Q: The target is salivary lipocalin from the pig family: MKLLLLLCLGLTLASSHKEAGQDVVTSNFDASKIAGEWYSILLASDAKENIEENGSMRVFVEHIRVLDNSSLAFKFQRKVNGECTDFYAVCDKVGDGVYTVAYYGENKFRLLEVNYSDYVILHLVNVNGDKTFQLMEFYGRKPDVEPKLKDKFVEICQQYGIIKENIIDLTKIDRCFQLRGSGGVQESSAE
The starting minibinder is: QTEEEKERQAKIAQLKDDIQLLKIPIAQMEKYKEIDEKTKKKQLRKLRRLLKKTEKQLAELEAQQ

Computed backbone of the complex, before any changes:
């Protein structure tokens, strides 16, 4: 209980620190503008093993759909036994910019910053039995972003207690690009 | 326990996880209506080949006791 209260207080302080000049999702969030193509740019965690090679959270987003029930449908890739593999996940809405999904435990994530035409930063807490960890993800509309935005991501991670050494620049690794657009799922498809 | 045996056990654990993980996209291909039938068939063939390869690798490592 006390640890969870401290985490909530830390998130509150981080939100207050970030409100000036940043799109912290609190109200007026338009999920329909999140839909479409995205690229995983940066990945960070306070449990480094989950984002290393073969880690459960070392995933590469391809695109997001908004479903009629307000859920987000993700298409992403992950390497399995050395081979790039397509995955799908449906994330249930529990608030403006706040979603849950079952994936190696229970995950709750919040869209911390949203620039609909450029990038998204999200913070996720995973709970799996007695274990918990944080994950921070940076998505871009393009396959890479300018260094200034990467520096911003590092600063945000550090505010959440994630050290710089636990941040991975995914633009320097194989992100399974050869699979993009091949899974039969199309943005805005009415099919 | 030797460094070699630690590496073998870690690989066995990873292959077991990979096998369970591969069941997810196989089920997704059978379930999702957005994915056309040609893509489903092609992806299922690829996934089942990878599953079979992974199972063979696991069996080979487990037999090395």
């Amino acid at each position: 209980m006390k640890l969870l209260l401290l985490l909530c207080l830390g998130l509150t302080l981080a939100s207050s620190h970030k409100e000036a000049g940043q799109d912290v999702v609190t109200s007026n969030f338009d999920a329909s503008k999140i839909a479409g193509e995205w690229y995983s740019i940066l990945l960070a965690s306070d449990a480094k093993e989950n984002i290393e090679e073969n880690g459960s959270m070392r995933v590469f987003v391809e695109h997001i759909r908004v479903l009629d029930n307000s859920s987000l449908a993700f298409k992403f890739q992950r390497k399995v036994n050395g081979e790039c593999t397509d995955f799908y996940a449906v994330c249930d809405k529990v608030g403006d910019g706040v979603y849950t999904v079952a994936y190696y435990g229970e995950n709750k994530f919040r869209l911390l910053e949203v620039n609909y035409s450029d990038y998204v930063i999200l913070h996720l807490v995973n709970v799996n039995g007695d274990k918990t960890f944080q994950l921070m993800e940076f998505y871009g509309r393009k396959p890479d972003v300018e260094p200034k935005l990467k520096d911003k991501f590092v600063e945000i991670c550090q505010q959440y207690g994630i050290i710089k050494e636990n941040i991975i620049d995914l633009t320097k690794i194989d992100r399974c690009f050869q699979l993009r657009g091949s899974g039969g799922v199309q943005e805005s498809s009415a099919e | 326990q030797t460094e070699e045996e630690k590496e073998r056990q870690a690989k066995i654990a990873q292959l077991k996880d990979d096998i369970q993980l591969l069941k997810i996209p196989i089920a997704q291909m059978e379930k999702y209506k957005e994915i056309d039938e040609k893509t489903k068939k092609k992806q299922l063939r690829k996934l089942r080949r990878l599953l079979k390869k992974t199972e063979k690798q696991l069996a080979e490592l487990e037999a090395q006791q």

A: Every structure and binding outcome here is predicted, not measured.

Q: Is L21V harmful or helpful to the complex?

A: Helpful, by prediction, so it becomes the current lead. In the binder's first helix, Val21 touches the target's Arg78, Phe87 and Tyr104, just as leucine does. Binder Tyr32 also reaches target Val90, perhaps because the smaller side chain lets the binder settle differently.

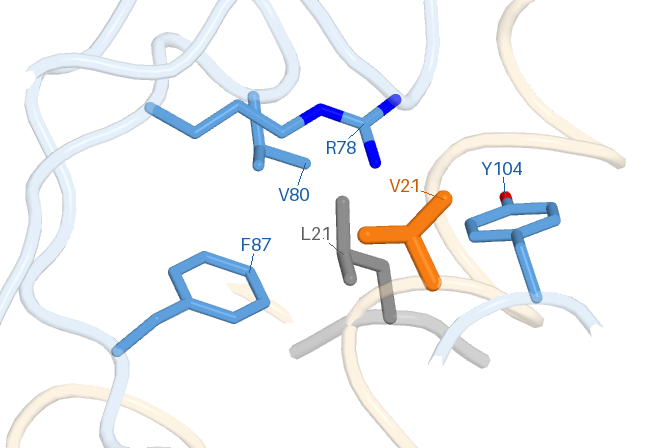
L21V beside target Arg78, Phe87 and Tyr104, with the old side chain gray, the new one orange and target residues blue. Throughout, dashed lines are the polar contacts of just the one model drawn; the discussion ignores those that don't recur across predictions.

Q: How do D18Q and V21M affect recognition of the target?

A: Predicted recognition suffers badly, and no reliable binding arrangement emerges. In the current lead, binder Asp18 lies against target Val80 and hydrogen-bonds to the Asn81 backbone. Longer side chains at 18 and 21 may fit poorly, but either could be responsible.

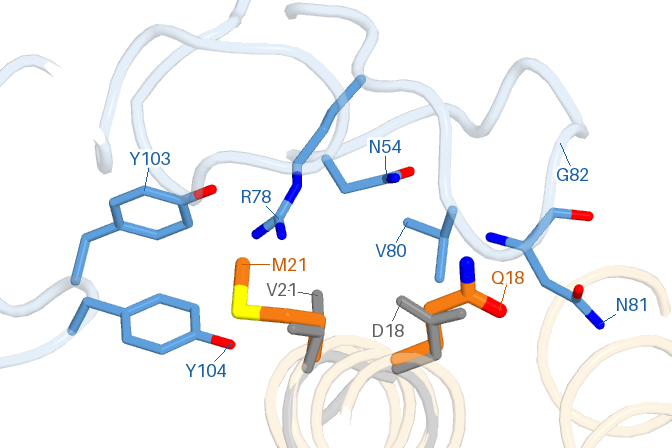
V21M and D18Q overlaid on the earlier pose, near target Arg78, Val80 and Asn81.

Q: Would you keep or drop a candidate with P25Y and I35V?

A: Keep it as the current lead; predicted binding improves. Binder Pro25 touches only target Phe87, while tyrosine adds Thr85 and Tyr103, hydrogen-bonding to the latter. In the binder's loop, Val35 meets target Tyr88, where isoleucine has no stable contact. Both mutations plausibly contribute.

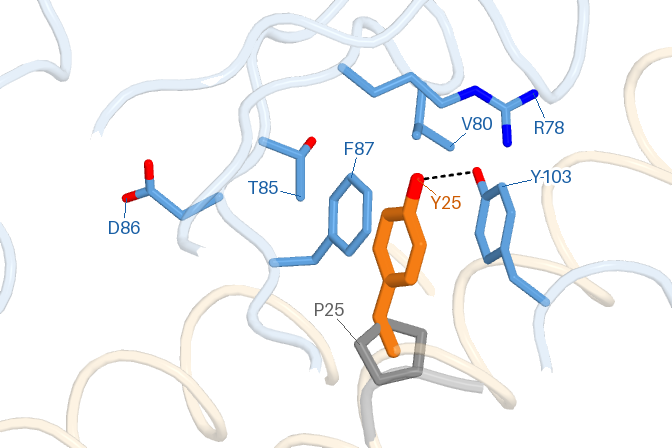
P25Y among target Thr85, Phe87 and Tyr103.

Q: What would you expect from L22F?

A: Expect much weaker binding, with no dependable pose. Binder Leu22 rests on target Val80, and a rigid aromatic ring is probably too bulky there.

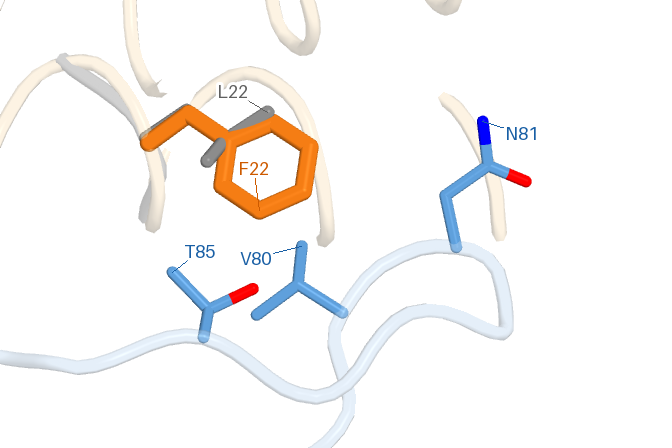
L22F overlaid on the earlier pose, near target Val80 and Asn81.

Q: Give a verdict on Q57E: tighter, looser or the same?

A: About the same, as modelled, so it is not adopted. In the binder's second helix, glutamine and glutamate both hydrogen-bond to target Asn81, so the added charge seems unimportant.

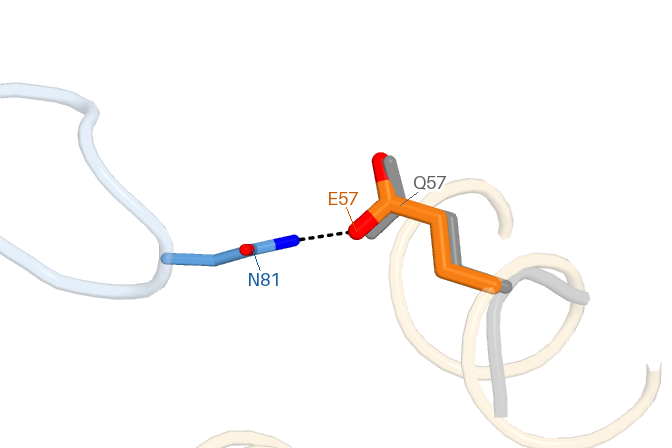
Q57E beside target Asn81.

Q: Would Q14L with L22H be a gain or a loss?

A: A large predicted loss, leaving no trustworthy pose. Binder Gln14 normally touches target Asn54, and Leu22 covers target Val80. Polar histidine may suit that greasy spot poorly, though Q14L could share the blame.

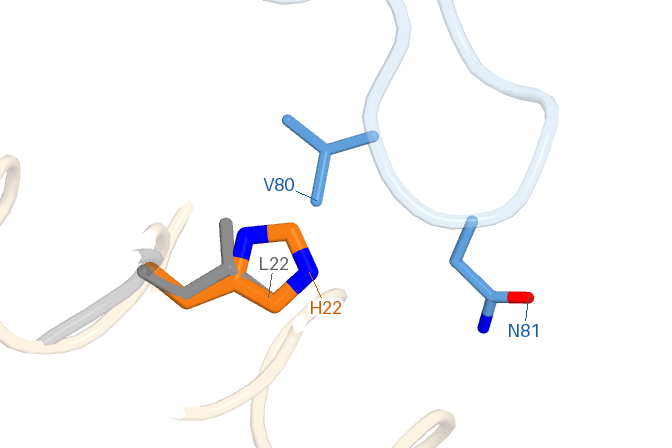
L22H overlaid on the earlier pose, near target Val80 and Asn81.

Q: Are E34R and K53R harmful or helpful?

A: Very harmful, in the prediction. The binder's loop residue Glu34 forms a salt bridge and a backbone hydrogen bond with target Arg65. Arginine loses both, keeping only target Leu67, and the binder shifts. Position 53 retains its salt bridge to target Glu83, so repulsion at 34 is the likelier cause.

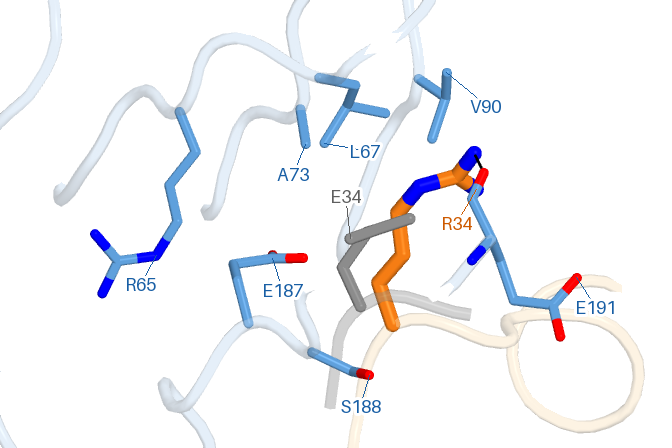
E34R near target Arg65 and Leu67.

Q: What do Y25R and Q43S do to recognition?

A: Computed recognition suffers greatly. Binder Arg25 touches target Phe87 and Tyr88 and bonds to the Asp86 backbone, but gives up tyrosine's contacts with Thr85 and Tyr103, and the pose moves. Binder Gln43 only grazes the target and serine makes no lasting contact, so the missing ring probably matters more.

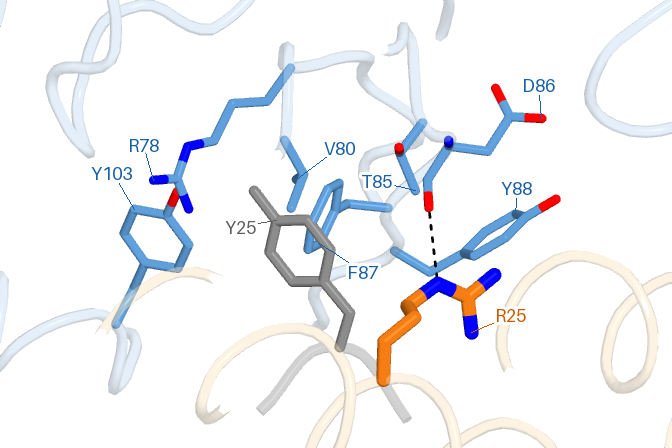
Y25R near target Asp86, Phe87, Tyr88 and Tyr103.

Q: Keep or drop E34R with T54E?

A: Drop it; predicted binding falls sharply, with no convincing pose. Arginine again faces the like charge of target Arg65, while replacing binder Thr54 puts its hydrogen bond to target Asn81 at risk. The two effects cannot be separated.

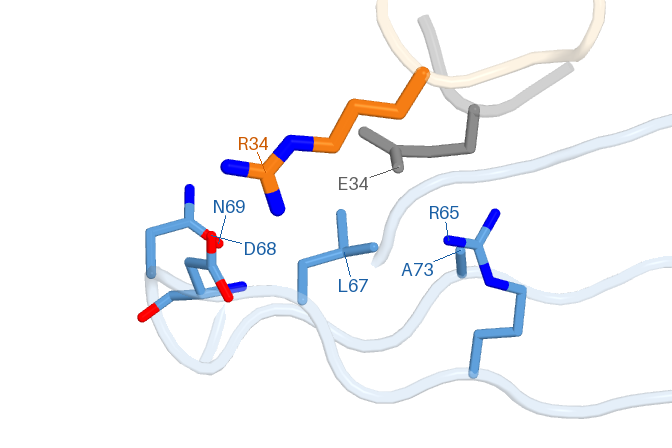
E34R overlaid on the earlier pose, near target Arg65 and Leu67.

Q: What should I expect from Y32W with E34G?

A: Expect roughly unchanged binding, so the current lead stays. Binder Trp32 covers target Ala73, Tyr88 and Val90, as tyrosine does, while Gly34 only brushes target Arg65. The salt bridge thus looks dispensable, unless tryptophan compensates. Arginine at 34 may do more harm than simply removing it.

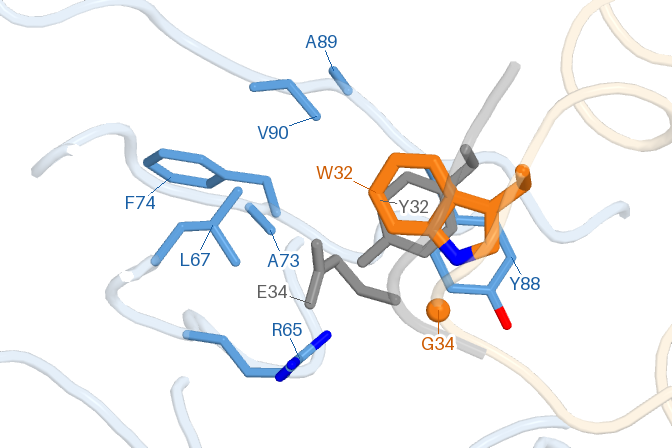
Y32W and E34G near target Arg65, Ala73, Tyr88 and Val90.

Q: Tighter, looser or the same with V21F and Y32M?

A: Tighter, by prediction, and this becomes the current lead. Binder Phe21 keeps valine's contacts with target Val80 and Tyr104 and trades Arg78 for Phe87 and Tyr103. Binder Met32 retains only target Tyr88. The pose shifts: binder Tyr25 now hydrogen-bonds to the target's Tyr88 backbone instead of Tyr103, and binder Leu47 reaches target Phe87. Nesting a ring among aromatics is an appealing explanation, though neither mutation is tested alone.

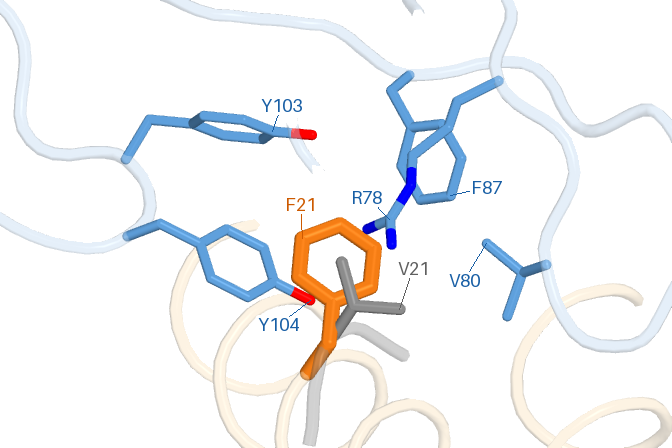
V21F among target Val80, Phe87, Tyr103 and Tyr104.

Q: Are F21I and T54A a gain or a loss?

A: A heavy predicted loss, without a credible pose. Isoleucine removes the binder's ring from the target's aromatic cluster, and alanine cannot make threonine's hydrogen bond to target Asn81. Since leucine and valine work at 21 in earlier designs, losing the ring may not be the whole story.

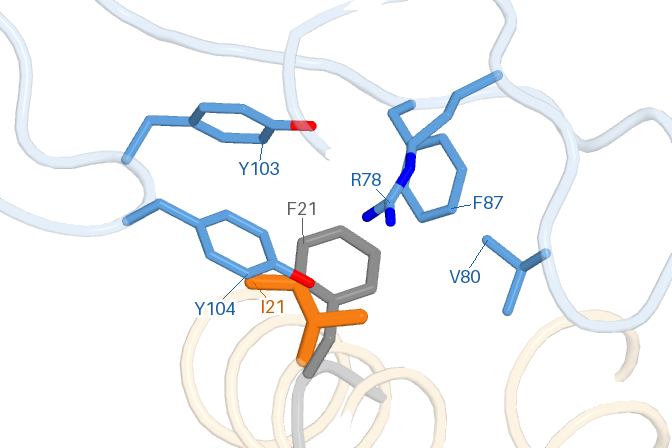
F21I overlaid on the earlier pose, near target Phe87, Tyr103 and Tyr104.

Q: Do V35F and L50R harm or help?

A: They do great harm in the model, and the binder docks differently. Binder Phe35 meets target Tyr103 and Tyr104 rather than Tyr88. Binder Arg50 hydrogen-bonds to target Ser71, abandoning leucine's place against Val80 and Glu83. Bulk at 35 or charge at 50 could spoil the original fit.

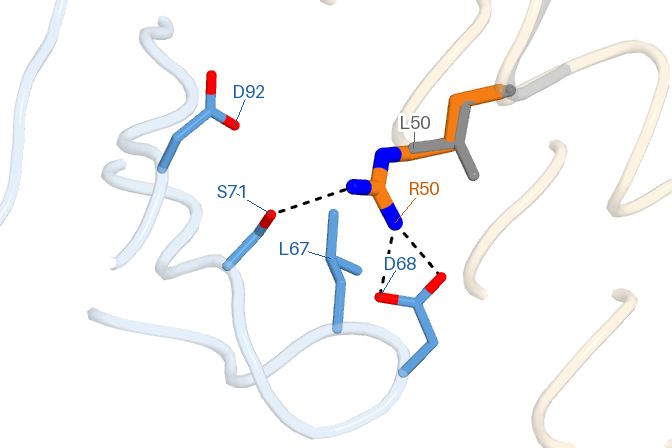
L50R near target Asp68 and Ser71, with the old binder overlaid on the new pose.

Q: How does recognition change with Q14Y and Q43K?

A: Predicted recognition is far poorer, again in a different pose. Binder position 14 leaves target Asn54 for Arg65 and Val66. Position 43 trades its hydrogen bond to the target's Asp86 backbone for a salt bridge with Asp92. These new contacts reflect the relocation without revealing which mutation causes it.

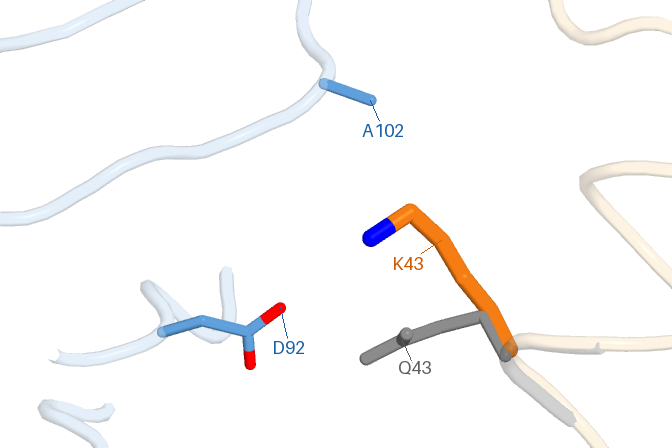
Q43K near target Asp92 and Ala102, with the old binder overlaid on the new pose.

Q: Would you keep K42R?

A: Either way; predicted binding hardly shifts, and the current lead stands. Binder Lys42 only skims target Gly183 and Glu187, and arginine holds no stable contact, as suits a peripheral position.

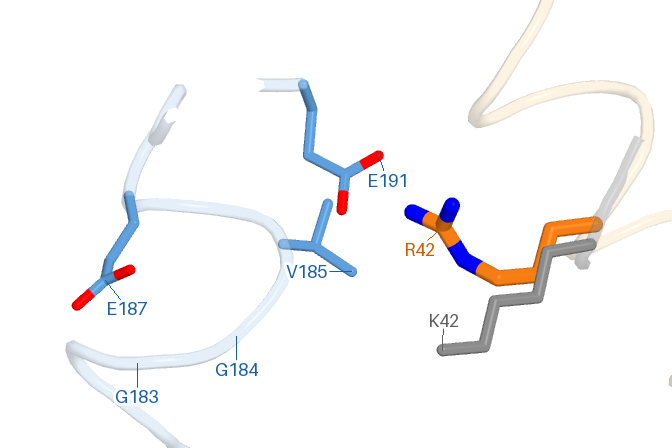
K42R near target Gly183 and Glu187.

Q: What would you expect of Y25F?

A: Expect similar binding, so tyrosine stays. Binder Phe25 loses the hydrogen bond to the target's Tyr88 backbone but keeps Phe87 and adds Phe76 and Tyr103. The ring appears to matter more than the hydroxyl.

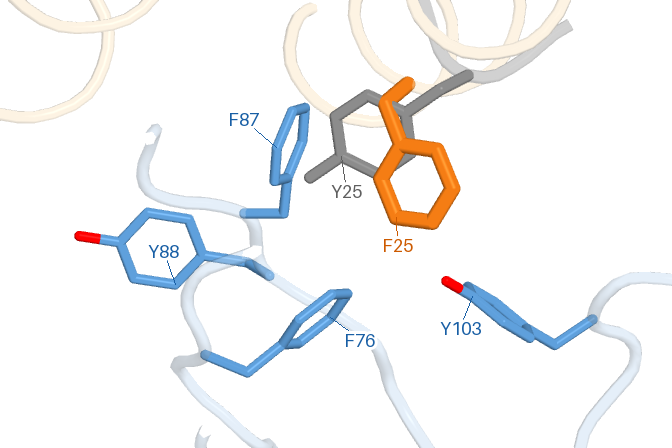
Y25F among target Phe76, Phe87, Tyr88 and Tyr103.

Q: What is the verdict on L15Y with K42R?

A: Much the same predicted binding, so neither is carried forward. Binder Tyr15 leans on target Asn81, which leucine scarcely reaches, while binder Arg42 again finds no steady partner. Binder Gln43 loses its bond to the target's Asp86 backbone, possibly offsetting any benefit.

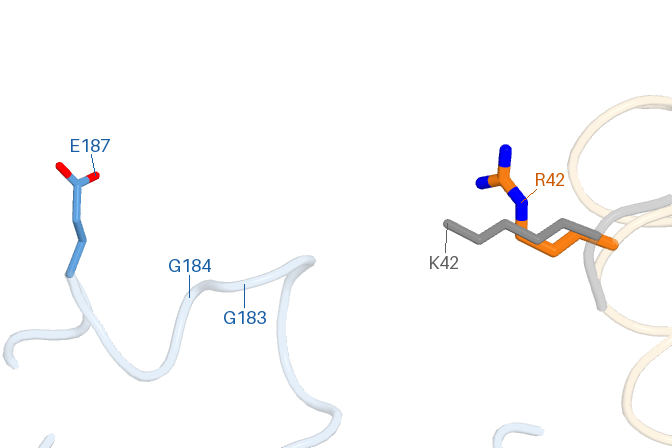
K42R beside target Gly183, Gly184 and Glu187.

Q: Gain or loss for Y25R with E34K?

A: A large computed loss. Binder Arg25 gains a salt bridge to target Asp86, but Lys34 loses glutamate's contacts with target Arg65, Leu67 and Val90. The pose shifts, and binder Met29 and Val35 leave target Tyr88. The new bridge apparently cannot make up for these changes.

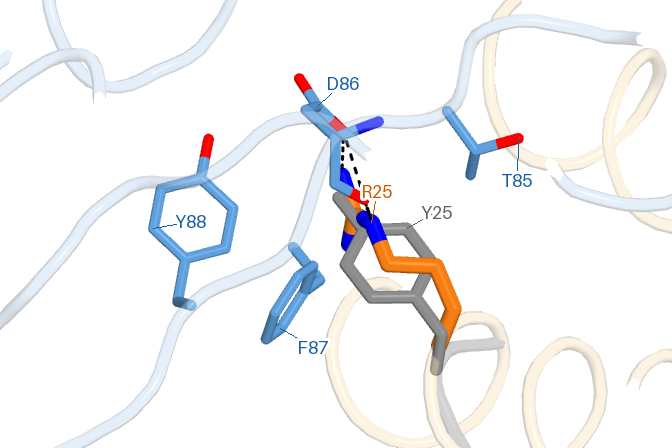
Y25R near target Asp86, Phe87 and Tyr88, with the old binder overlaid on the new pose.

Q: Which design comes out best overall?

A: The V21F and Y32M candidate, which differs from the start by L21F, P25Y, Y32M and I35V. It has a confident modelled interface and is predicted to bind far better than the starting design.
Its sequence is: QTEEEKERQAKIAQLKDDIQFLKIYIAQMEKMKEVDEKTKKKQLRKLRRLLKKTEKQLAELEAQQ

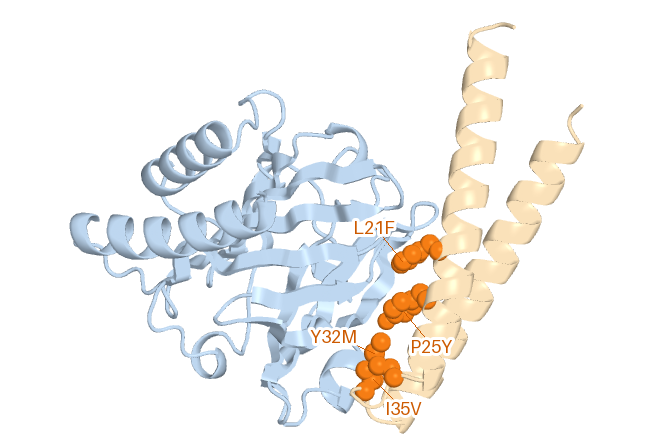
The final complex, with the target pale blue, the binder pale orange and side chains that differ from the start as orange spheres.

Q: What does this target want from a binder?

A: The predictions favor hydrophobic coverage of the target's Val80, Phe87, Tyr88, Tyr103 and Tyr104. On the binder, that means phenylalanine at 21, tyrosine or phenylalanine at 25, leucine at 22, 47 and 50, and Met29, Met32 and Val35 around target Tyr88. Around this core, the favored design keeps binder Asp18, Thr54 and either glutamine or glutamate at 57 bonding to target Asn81, with binder Lys53 paired to target Glu83.

The clearest thing to avoid is phenylalanine at binder position 22. Histidine there, arginine at 25 or 50, a positive charge at 34 and replacing Thr54 also look unfavorable, though each appears only alongside another mutation. Binder positions 15 and 42 seem tolerant, but the changes tried there bring no predicted gain.